Side-chain replacements in a minibinder against ribosomal protein L27

The target is 60S ribosomal protein L27 from Nematocida.

Target sequence: MLFDKETVVILSKGKYAGCKGVIVEEIKKGDKFEYVTIVGLAKAPVPVTENMTDRQKKRRESVKCFVKKMNIRHLMSTKYKMENVFDKMQIVDTTDMSEKVCLVKEAEKLFKAAYANNPAHWVFKKQVV

Starting binder sequence: SEEEKEIKELELELEEVFSPKNLKKIKKNYKKLLKIIEKKEPEINPAAFSYIYRSLLSGKEPGEIVKDFVEIVPGGKEELRYVFSFVKRVN

Folding the sequences together gives this model.
Amino acid sequence: MLFDKETVVILSKGKYAGCKGVIVEEIKKGDKFEYVTIVGLAKAPVPVTENMTDRQKKRRESVKCFVKKMNIRHLMSTKYKMENVFDKMQIVDTTDMSEKVCLVKEAEKLFKAAYANNPAHWVFKKQVV
Amino acid sequence: SEEEKEIKELELELEEVFSPKNLKKIKKNYKKLLKIIEKKEPEINPAAFSYIYRSLLSGKEPGEIVKDFVEIVPGGKEELRYVFSFVKRVN
């Protein structure tokens, strides 16, 4: 299935168009369309050089994430997977803003750890378009 | 090889379908074309059309676009053909 859990996708619509993300829940059927939950990189980590200050290095290595339900028609599937990064993360559909912030902060921690383990993963490459 | 021939054919078709003249027309009608795809073209992923369009505007060569798309997207060759067919029909 093209939009399986753990698949890396590219968003084509919305505030985060052009960003990469990972599917973290299986496809759900709505009334008119199918959707998935994405953990995406609003800002991916960027390699640092030795000439940079500590502040510059910290800023470049920082990760910003989002968590969003998306219509699969607004996602471009890829052959790439990111396995065993978000498998223990509990995705709770809540209106509570503090729970949403905690979810996003957990995603950022997991992505940062994934980058430390495999910085060459395709999800971290800059998307030309 | 058969694969290389197929990729080359897709490169040539992309250049023809998205010629500078056609690209100008697509650019003027971009949002309208996306809406048509979303409403009336279930076999075409709107994201695929958007990717090709943005890649061309960024200055990527047709050969690079086709190679990258086929490499990244499962079933990418068929997706490209659907997009090309659509663009031919609306021009």
């Amino acid at each position: 299935m093209l939009f399986d859990k753990e698949t890396v996708v590219i968003l084509s619509k919305g505030k985060y168009a052009g960003c990469k993300g990972v599917i973290v829940e299986e496809i759900k059927k709505g009334d008119k369309f199918e959707y998935v939950t994405i953990v995406g990189l609003a800002k991916a980590p960027v390699p640092v050089t030795e000439n940079m200050t500590d502040r510059q290095k910290k800023r470049r290595e920082s990760v910003k994430c989002f968590v969003k339900k998306m219509n699969i028609r607004h996602l471009m599937s890829t052959k790439y997977k990111m396995e065993n990064v978000f498998d223990k993360m509990q995705i709770v559909d809540t209106t509570d803003m503090s729970e949403k912030v905690c979810l996003v902060k957990e995603a950022e921690k997991l992505f940062k750890a994934a980058y430390a383990n495999n910085p060459a993963h395709w999800v971290f490459k800059k998307q030309v378009v | 090889s058969e694969e290389e021939k197929e990729i080359k054919e897709l490169e040539l078709e992309l250049e023809e379908v998205f010629s500078p003249k056609n690209l100008k027309k697509i650019k003027k009608n971009y949002k309208k074309l996306l809406k048509i795809i979303e409403k009336k073209e279930p076999e075409i992923n709107p994201a695929a059309f958007s990717y090709i369009y943005r890649s061309l505007l960024s200055g990527k060569e047709p050969g690079e676009i086709v190679k990258d798309f086929v490499e990244i997207v499962p079933g990418g060759k068929e997706e490209l053909r659907y997009v090309f067919s659509f663009v031919k029909r609306v021009n």

All structures and outcomes here come from comparing predicted complexes, and none is measured.

1. The modeled complex suggests that P46Y with I72K loosens binding relative to the starting binder, which serves as the template. Binder Pro46, in helix 3, rests against the target's Arg73, whereas tyrosine lies against its Ser12, Lys13 and His74. In helix 4, binder Lys72 keeps isoleucine's contacts with target Lys79, Tyr80 and Trp122 but loses Thr78. Binder Asn45 also loses its hydrogen bond to the backbone of target Leu75.

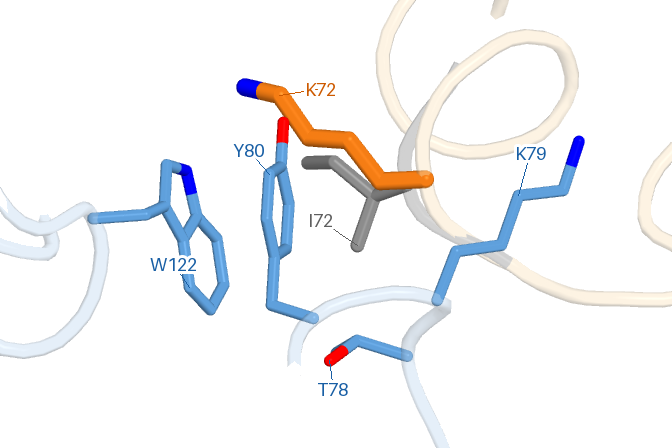
I72K beside target Thr78, Lys79, Tyr80 and Trp122, with the old side chain gray, the new one orange and target residues blue. Dashes in these pictures mark polar contacts in a single prediction; the discussion ignores those that don't recur across predictions.

2. The P46G, K60H form of the binder is predicted to grip the target less tightly than the template. In a binder loop, His60 packs against target Val128 and hydrogen-bonds to its backbone, where lysine only brushes it. Glycine, however, nearly loses touch with target Arg73. Losing proline's rigid ring may outweigh the new bond.

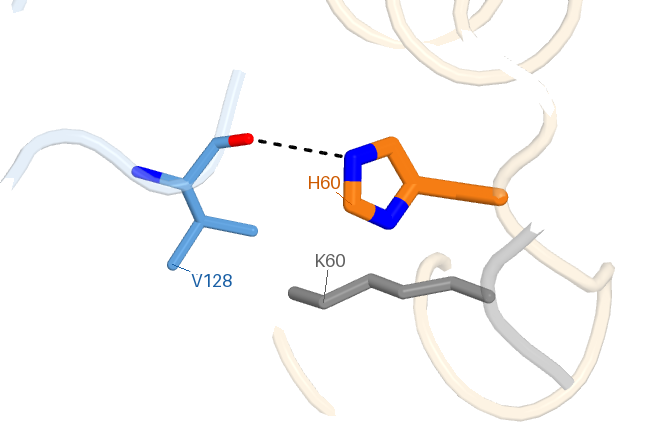
K60H beside target Val128.

3. For P46K with I72S, the predicted binding verdict is strongly unfavorable. No reliable complex emerges, so the new contacts are unknown. Lysine would bring positive charge near target Arg73, and serine would offer target Trp122 much less nonpolar surface than isoleucine does.

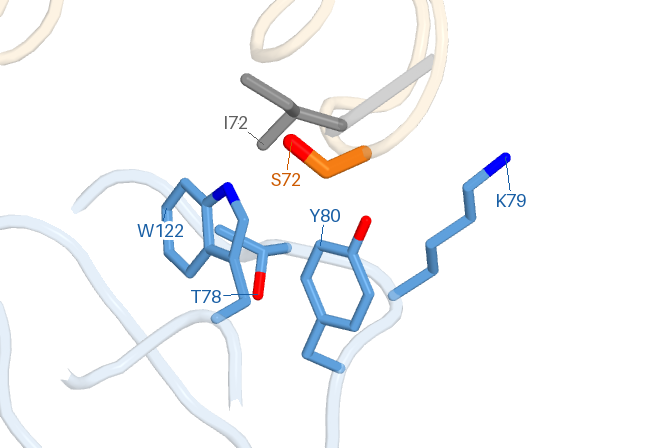
I72S with target Thr78, Lys79, Tyr80 and Trp122.

4. N45Y with K60W yields a binder expected to grip less firmly than the template. In the loop before helix 3, tyrosine trades asparagine's hydrogen bond to the target's Leu75 backbone for packing against its Phe3. Binder Trp60 leans on target Val128, but binder Tyr51 and Ile72 lose target Val129 and Thr78, respectively. The added aromatic surface apparently does not repay these losses.

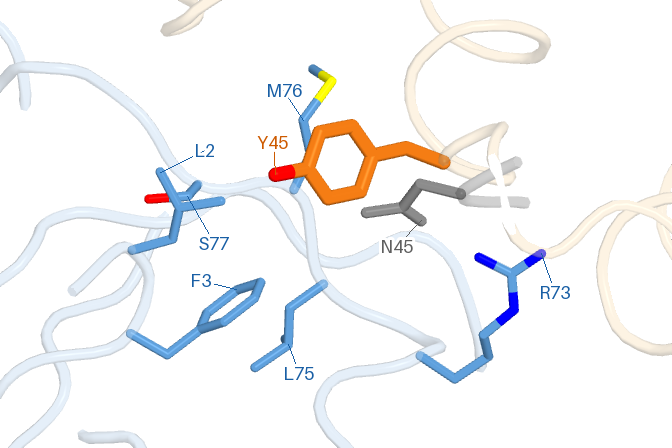
N45Y among target Leu2, Phe3, Arg73, Leu75, Met76 and Ser77.

5. Against the target, the E38D, S50T variant is predicted to perform better than the template. In helix 2, the shorter aspartate forms a salt bridge with target Arg73, whereas glutamate pairs with target Lys13. In helix 3, threonine adds a methyl group and packs against target Ser12, where serine has no lasting contact. Either could account for the gain, which comes although binder Ile37 loses its backbone hydrogen bond to target Arg73 and binder Ile72 leaves target Tyr80. This design becomes the template.

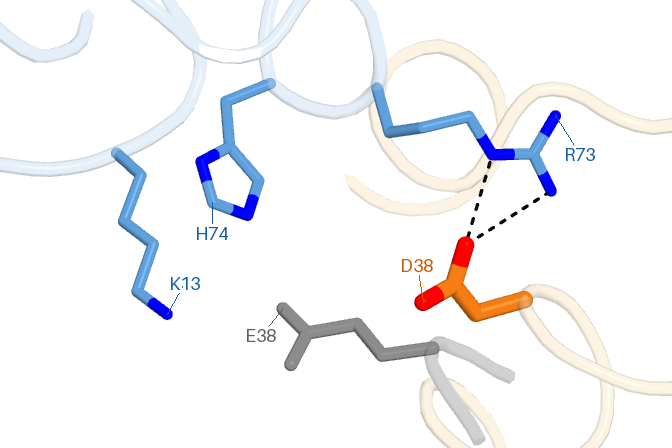
E38D near target Lys13, Arg73 and His74.

6. The binder bearing A48P and R54W is modeled to engage the target more tightly than the template does. Both replacements lie in helix 3. Pro48 settles against target Met76, which alanine only grazes, and proline is generally well tolerated in a helix's first turn. Where arginine packs only against target Val129, the broad ring of Trp54 also covers Ser12, Ala17 and Gly18, small residues that plausibly leave room for a flat aromatic face. Binder Asn45 additionally packs against target Arg73 and bonds to the backbone of the target's own Ile72. Both replacements pass into the template.

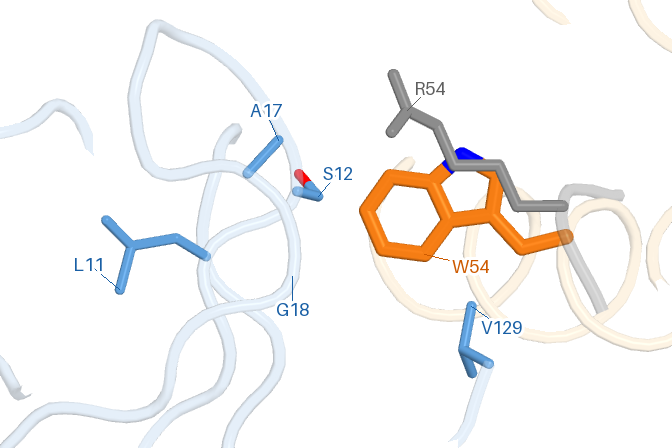
R54W beside target Leu11, Ser12, Ala17, Gly18 and Val129.

7. Modeling suggests that P46L with F69Y loosens binding relative to the template. Leucine preserves the packing against target Arg73 and, having the amide hydrogen that proline lacks, adds a backbone hydrogen bond to it. Binder Tyr69, in helix 4, gains a fuller contact with target Met76. Yet binder Pro48 leaves Met76, and binder Tyr51 and Val70 lose target Ile10 and Lys79, respectively. The local gains seem to come at the expense of the wider fit.

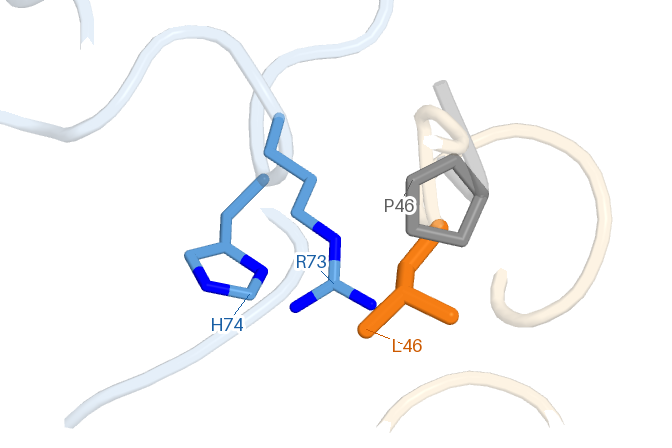
P46L beside target Arg73 and His74.

8. The P48F, V73Q form is predicted to grip far less tightly than the template, and it has no dependable placement on the target. In the template, binder Pro48 and the loop residue Val73 both touch target Met76. A bulky ring may crowd that methionine, and a polar amide may be a poor match for its nonpolar side chain.

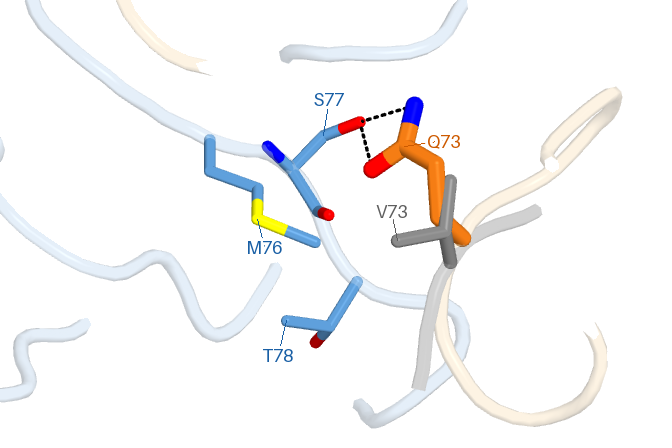
V73Q with target Met76, Ser77 and Thr78.

9. For I72N with V73W, the computed verdict on binding is strongly unfavorable. The model settles on no convincing arrangement. Asparagine would put a polar group where isoleucine meets target Thr78 and Trp122, while tryptophan may be too large for valine's place beside target Met76.

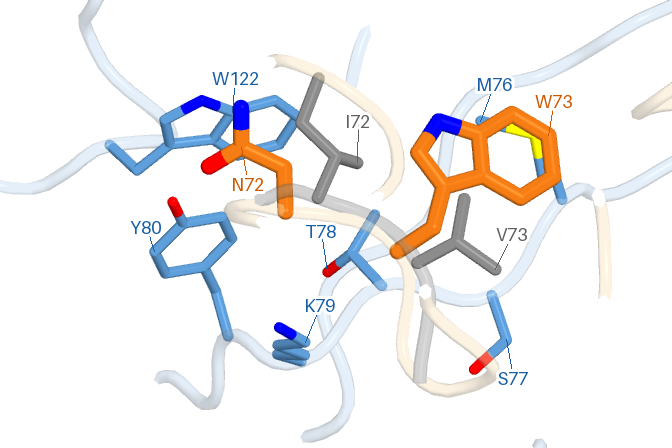
I72N and V73W laid onto the template's pose, with target Met76, Ser77, Thr78, Lys79, Tyr80 and Trp122.

10. W54Q with I72A yields a binder predicted to hold far less firmly than the template. Glutamine replaces tryptophan's broad packing with a hydrogen bond to the target's Ser12 backbone. Alanine still touches target Trp122 and keeps the backbone bond to Lys79, but no longer reaches Thr78. Binder Asn45, Pro48 and Pro74 also lose contacts. Shrinking two large nonpolar side chains probably leaves too little surface buried.

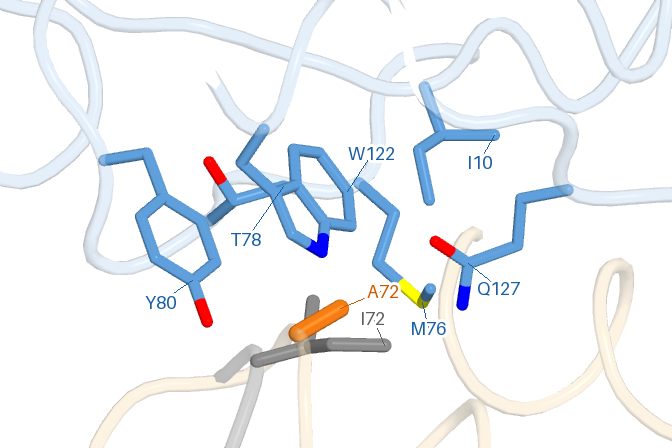
I72A among target Ile10, Met76, Thr78, Tyr80, Trp122 and Gln127.

11. In the prediction, the A47G, E71K variant performs much worse than the template. Binder Ala47 nestles against target Leu75 and Met76, whereas glycine, which lacks its methyl and tends to destabilize helices, makes only glancing contacts. In helix 4, lysine gives up glutamate's hydrogen bond to target Tyr80, and its backbone bonds instead to target Lys79, a residue of like charge. Binder Trp54 also slips off target Ser12 and Ala17.

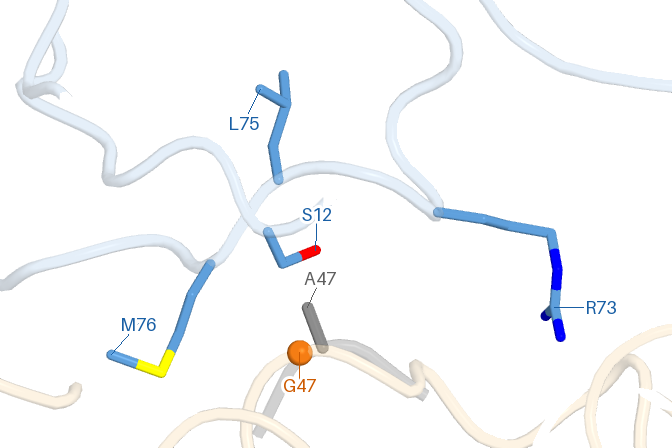
A47G near target Ser12, Arg73, Leu75 and Met76.

12. The binder bearing A47V and I72V is expected to engage the target far less tightly than the template does. Val47 keeps alanine's contacts and adds target Ser12 and His74, while Val72 keeps isoleucine's and adds target Tyr80. Nothing in those contacts explains the drop. Nearby, however, binder Asn45, Pro48 and Thr50 all lose packing, suggesting that the branched side chain at position 47 nudges helix 3 out of place.

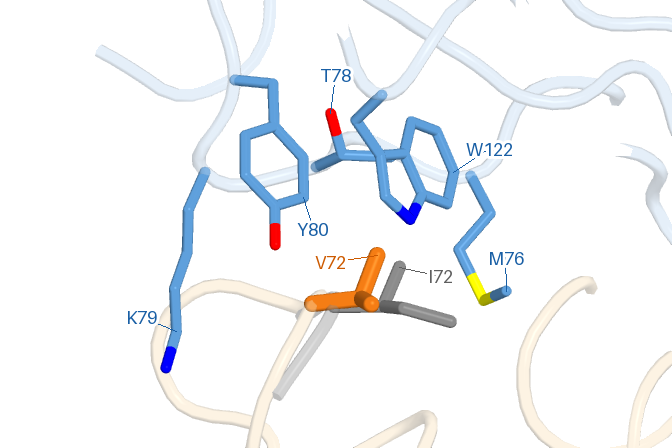
I72V beside target Met76, Thr78, Lys79, Tyr80 and Trp122.

13. The modeled complex suggests that E71K with V73I greatly loosens binding relative to the template. Isoleucine meets target Met76 as valine does, while binder Lys71 loses the hydrogen bond to target Tyr80 and only skims it and Lys79. Both designs with this charge reversal fare much worse, which points toward repulsion from target Lys79, although neither tests it alone.

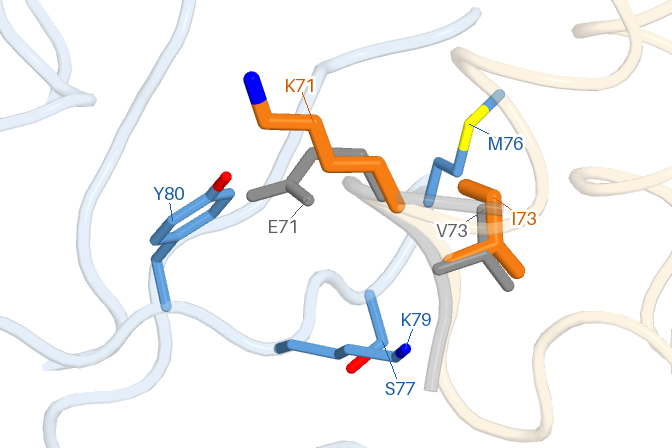
V73I and E71K with target Met76, Ser77, Lys79 and Tyr80.

14. The K60Y, I72E form is computed to grip far less tightly than the template. Its position on the target is unresolved. Binder Lys60 makes only marginal contact with target Val128, so the likelier cause is the carboxylate, which would be costly to bury in isoleucine's place against target Trp122.

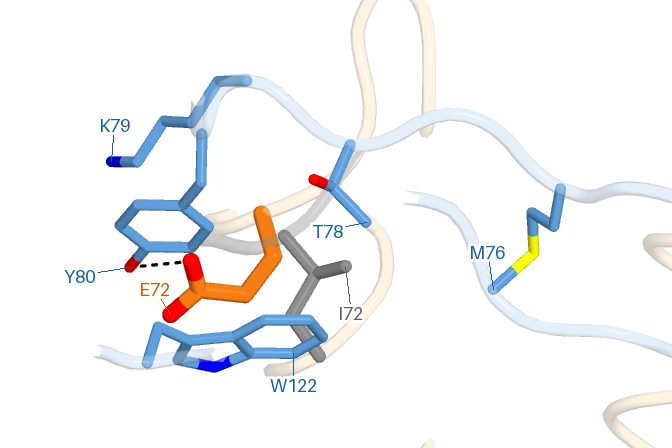
I72E with target Met76, Thr78, Lys79, Tyr80 and Trp122.

15. For E71I with I72F, the predicted binding verdict is strongly unfavorable. No trustworthy complex is obtained. Isoleucine cannot reproduce glutamate's side-chain hydrogen bonding near target Tyr80, and phenylalanine, though nonpolar, may be the wrong shape for the space by target Thr78 and Trp122.

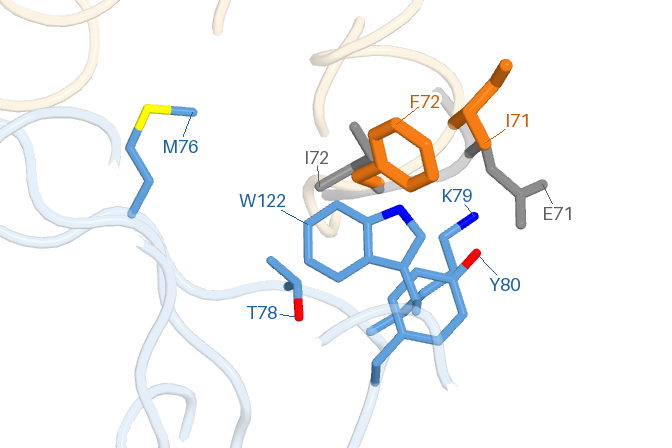
I72F and E71I with target Met76, Thr78, Lys79, Tyr80 and Trp122.

16. W54Y with E78K yields a binder predicted to grip less firmly than the template. Tyrosine retains target Val129 but misses Ser12, Ala17 and Gly18, and binder Val70 loses its backbone bond to target Lys79. Binder position 78, in helix 5, has no persistent contact with either side chain. The smaller ring is therefore the likelier cause, though the charge reversal could act indirectly.

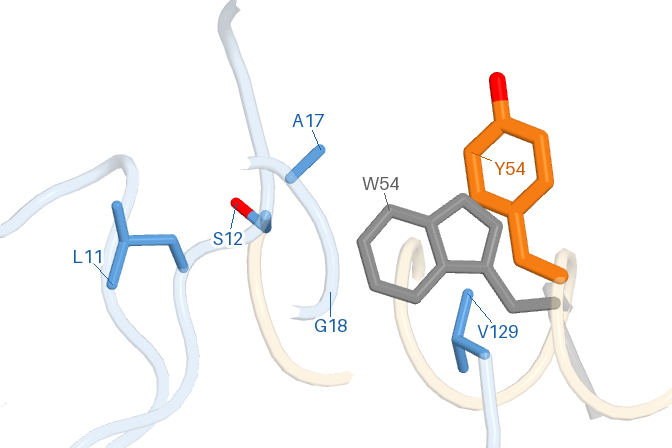
W54Y beside target Leu11, Ser12, Ala17, Gly18 and Val129.

The best binder is design 6, which carries E38D, A48P, S50T and R54W. It is predicted to bind far better than the starting binder, with a confidently modeled interface.

Final binder sequence: SEEEKEIKELELELEEVFSPKNLKKIKKNYKKLLKIIDKKEPEINPAPFTYIYWSLLSGKEPGEIVKDFVEIVPGGKEELRYVFSFVKRVN

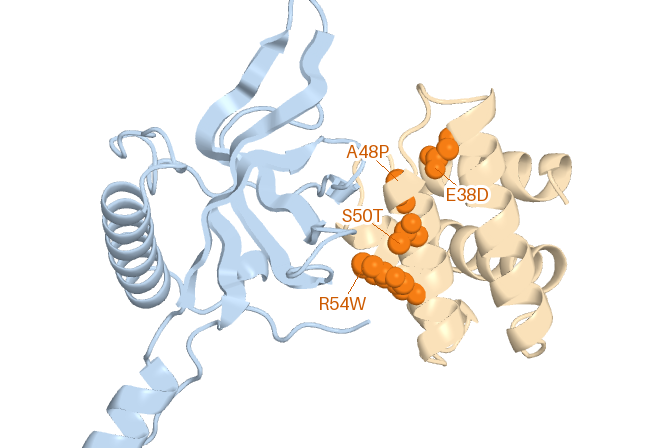
The whole final complex, with the target pale blue, the binder pale orange and the side chains that differ from the start as orange spheres.

The predictions favor a binder that surrounds the target's Arg73 and Met76, although paired replacements leave each position's share uncertain. Arg73 takes a salt bridge from binder Asp38, backbone hydrogen bonds from Pro42 and Ile44, and packing from Pro46, while binder Asn45 bonds to the nearby target backbone. Met76 takes compact nonpolar side chains at binder positions 47, 48 and 73, together with Tyr51. Threonine at 50 and tryptophan at 54 suit the patch around target Ser12, with tryptophan reaching Ala17, Gly18 and Val129.

Along the target's Thr78 to Tyr80 stretch, the models favor a hydrogen-bonding glutamate at binder position 71 and isoleucine at 72, which also meets target Trp122. Binder Pro74 packs alongside. Every design that replaces binder Pro46, Ala47, Glu71, Ile72 or Val73 is predicted to bind less well, even when the change is conservative. The predictions also discourage lysine at 71, smaller side chains at 54, and added bulk that gains a local contact while neighboring residues lose theirs.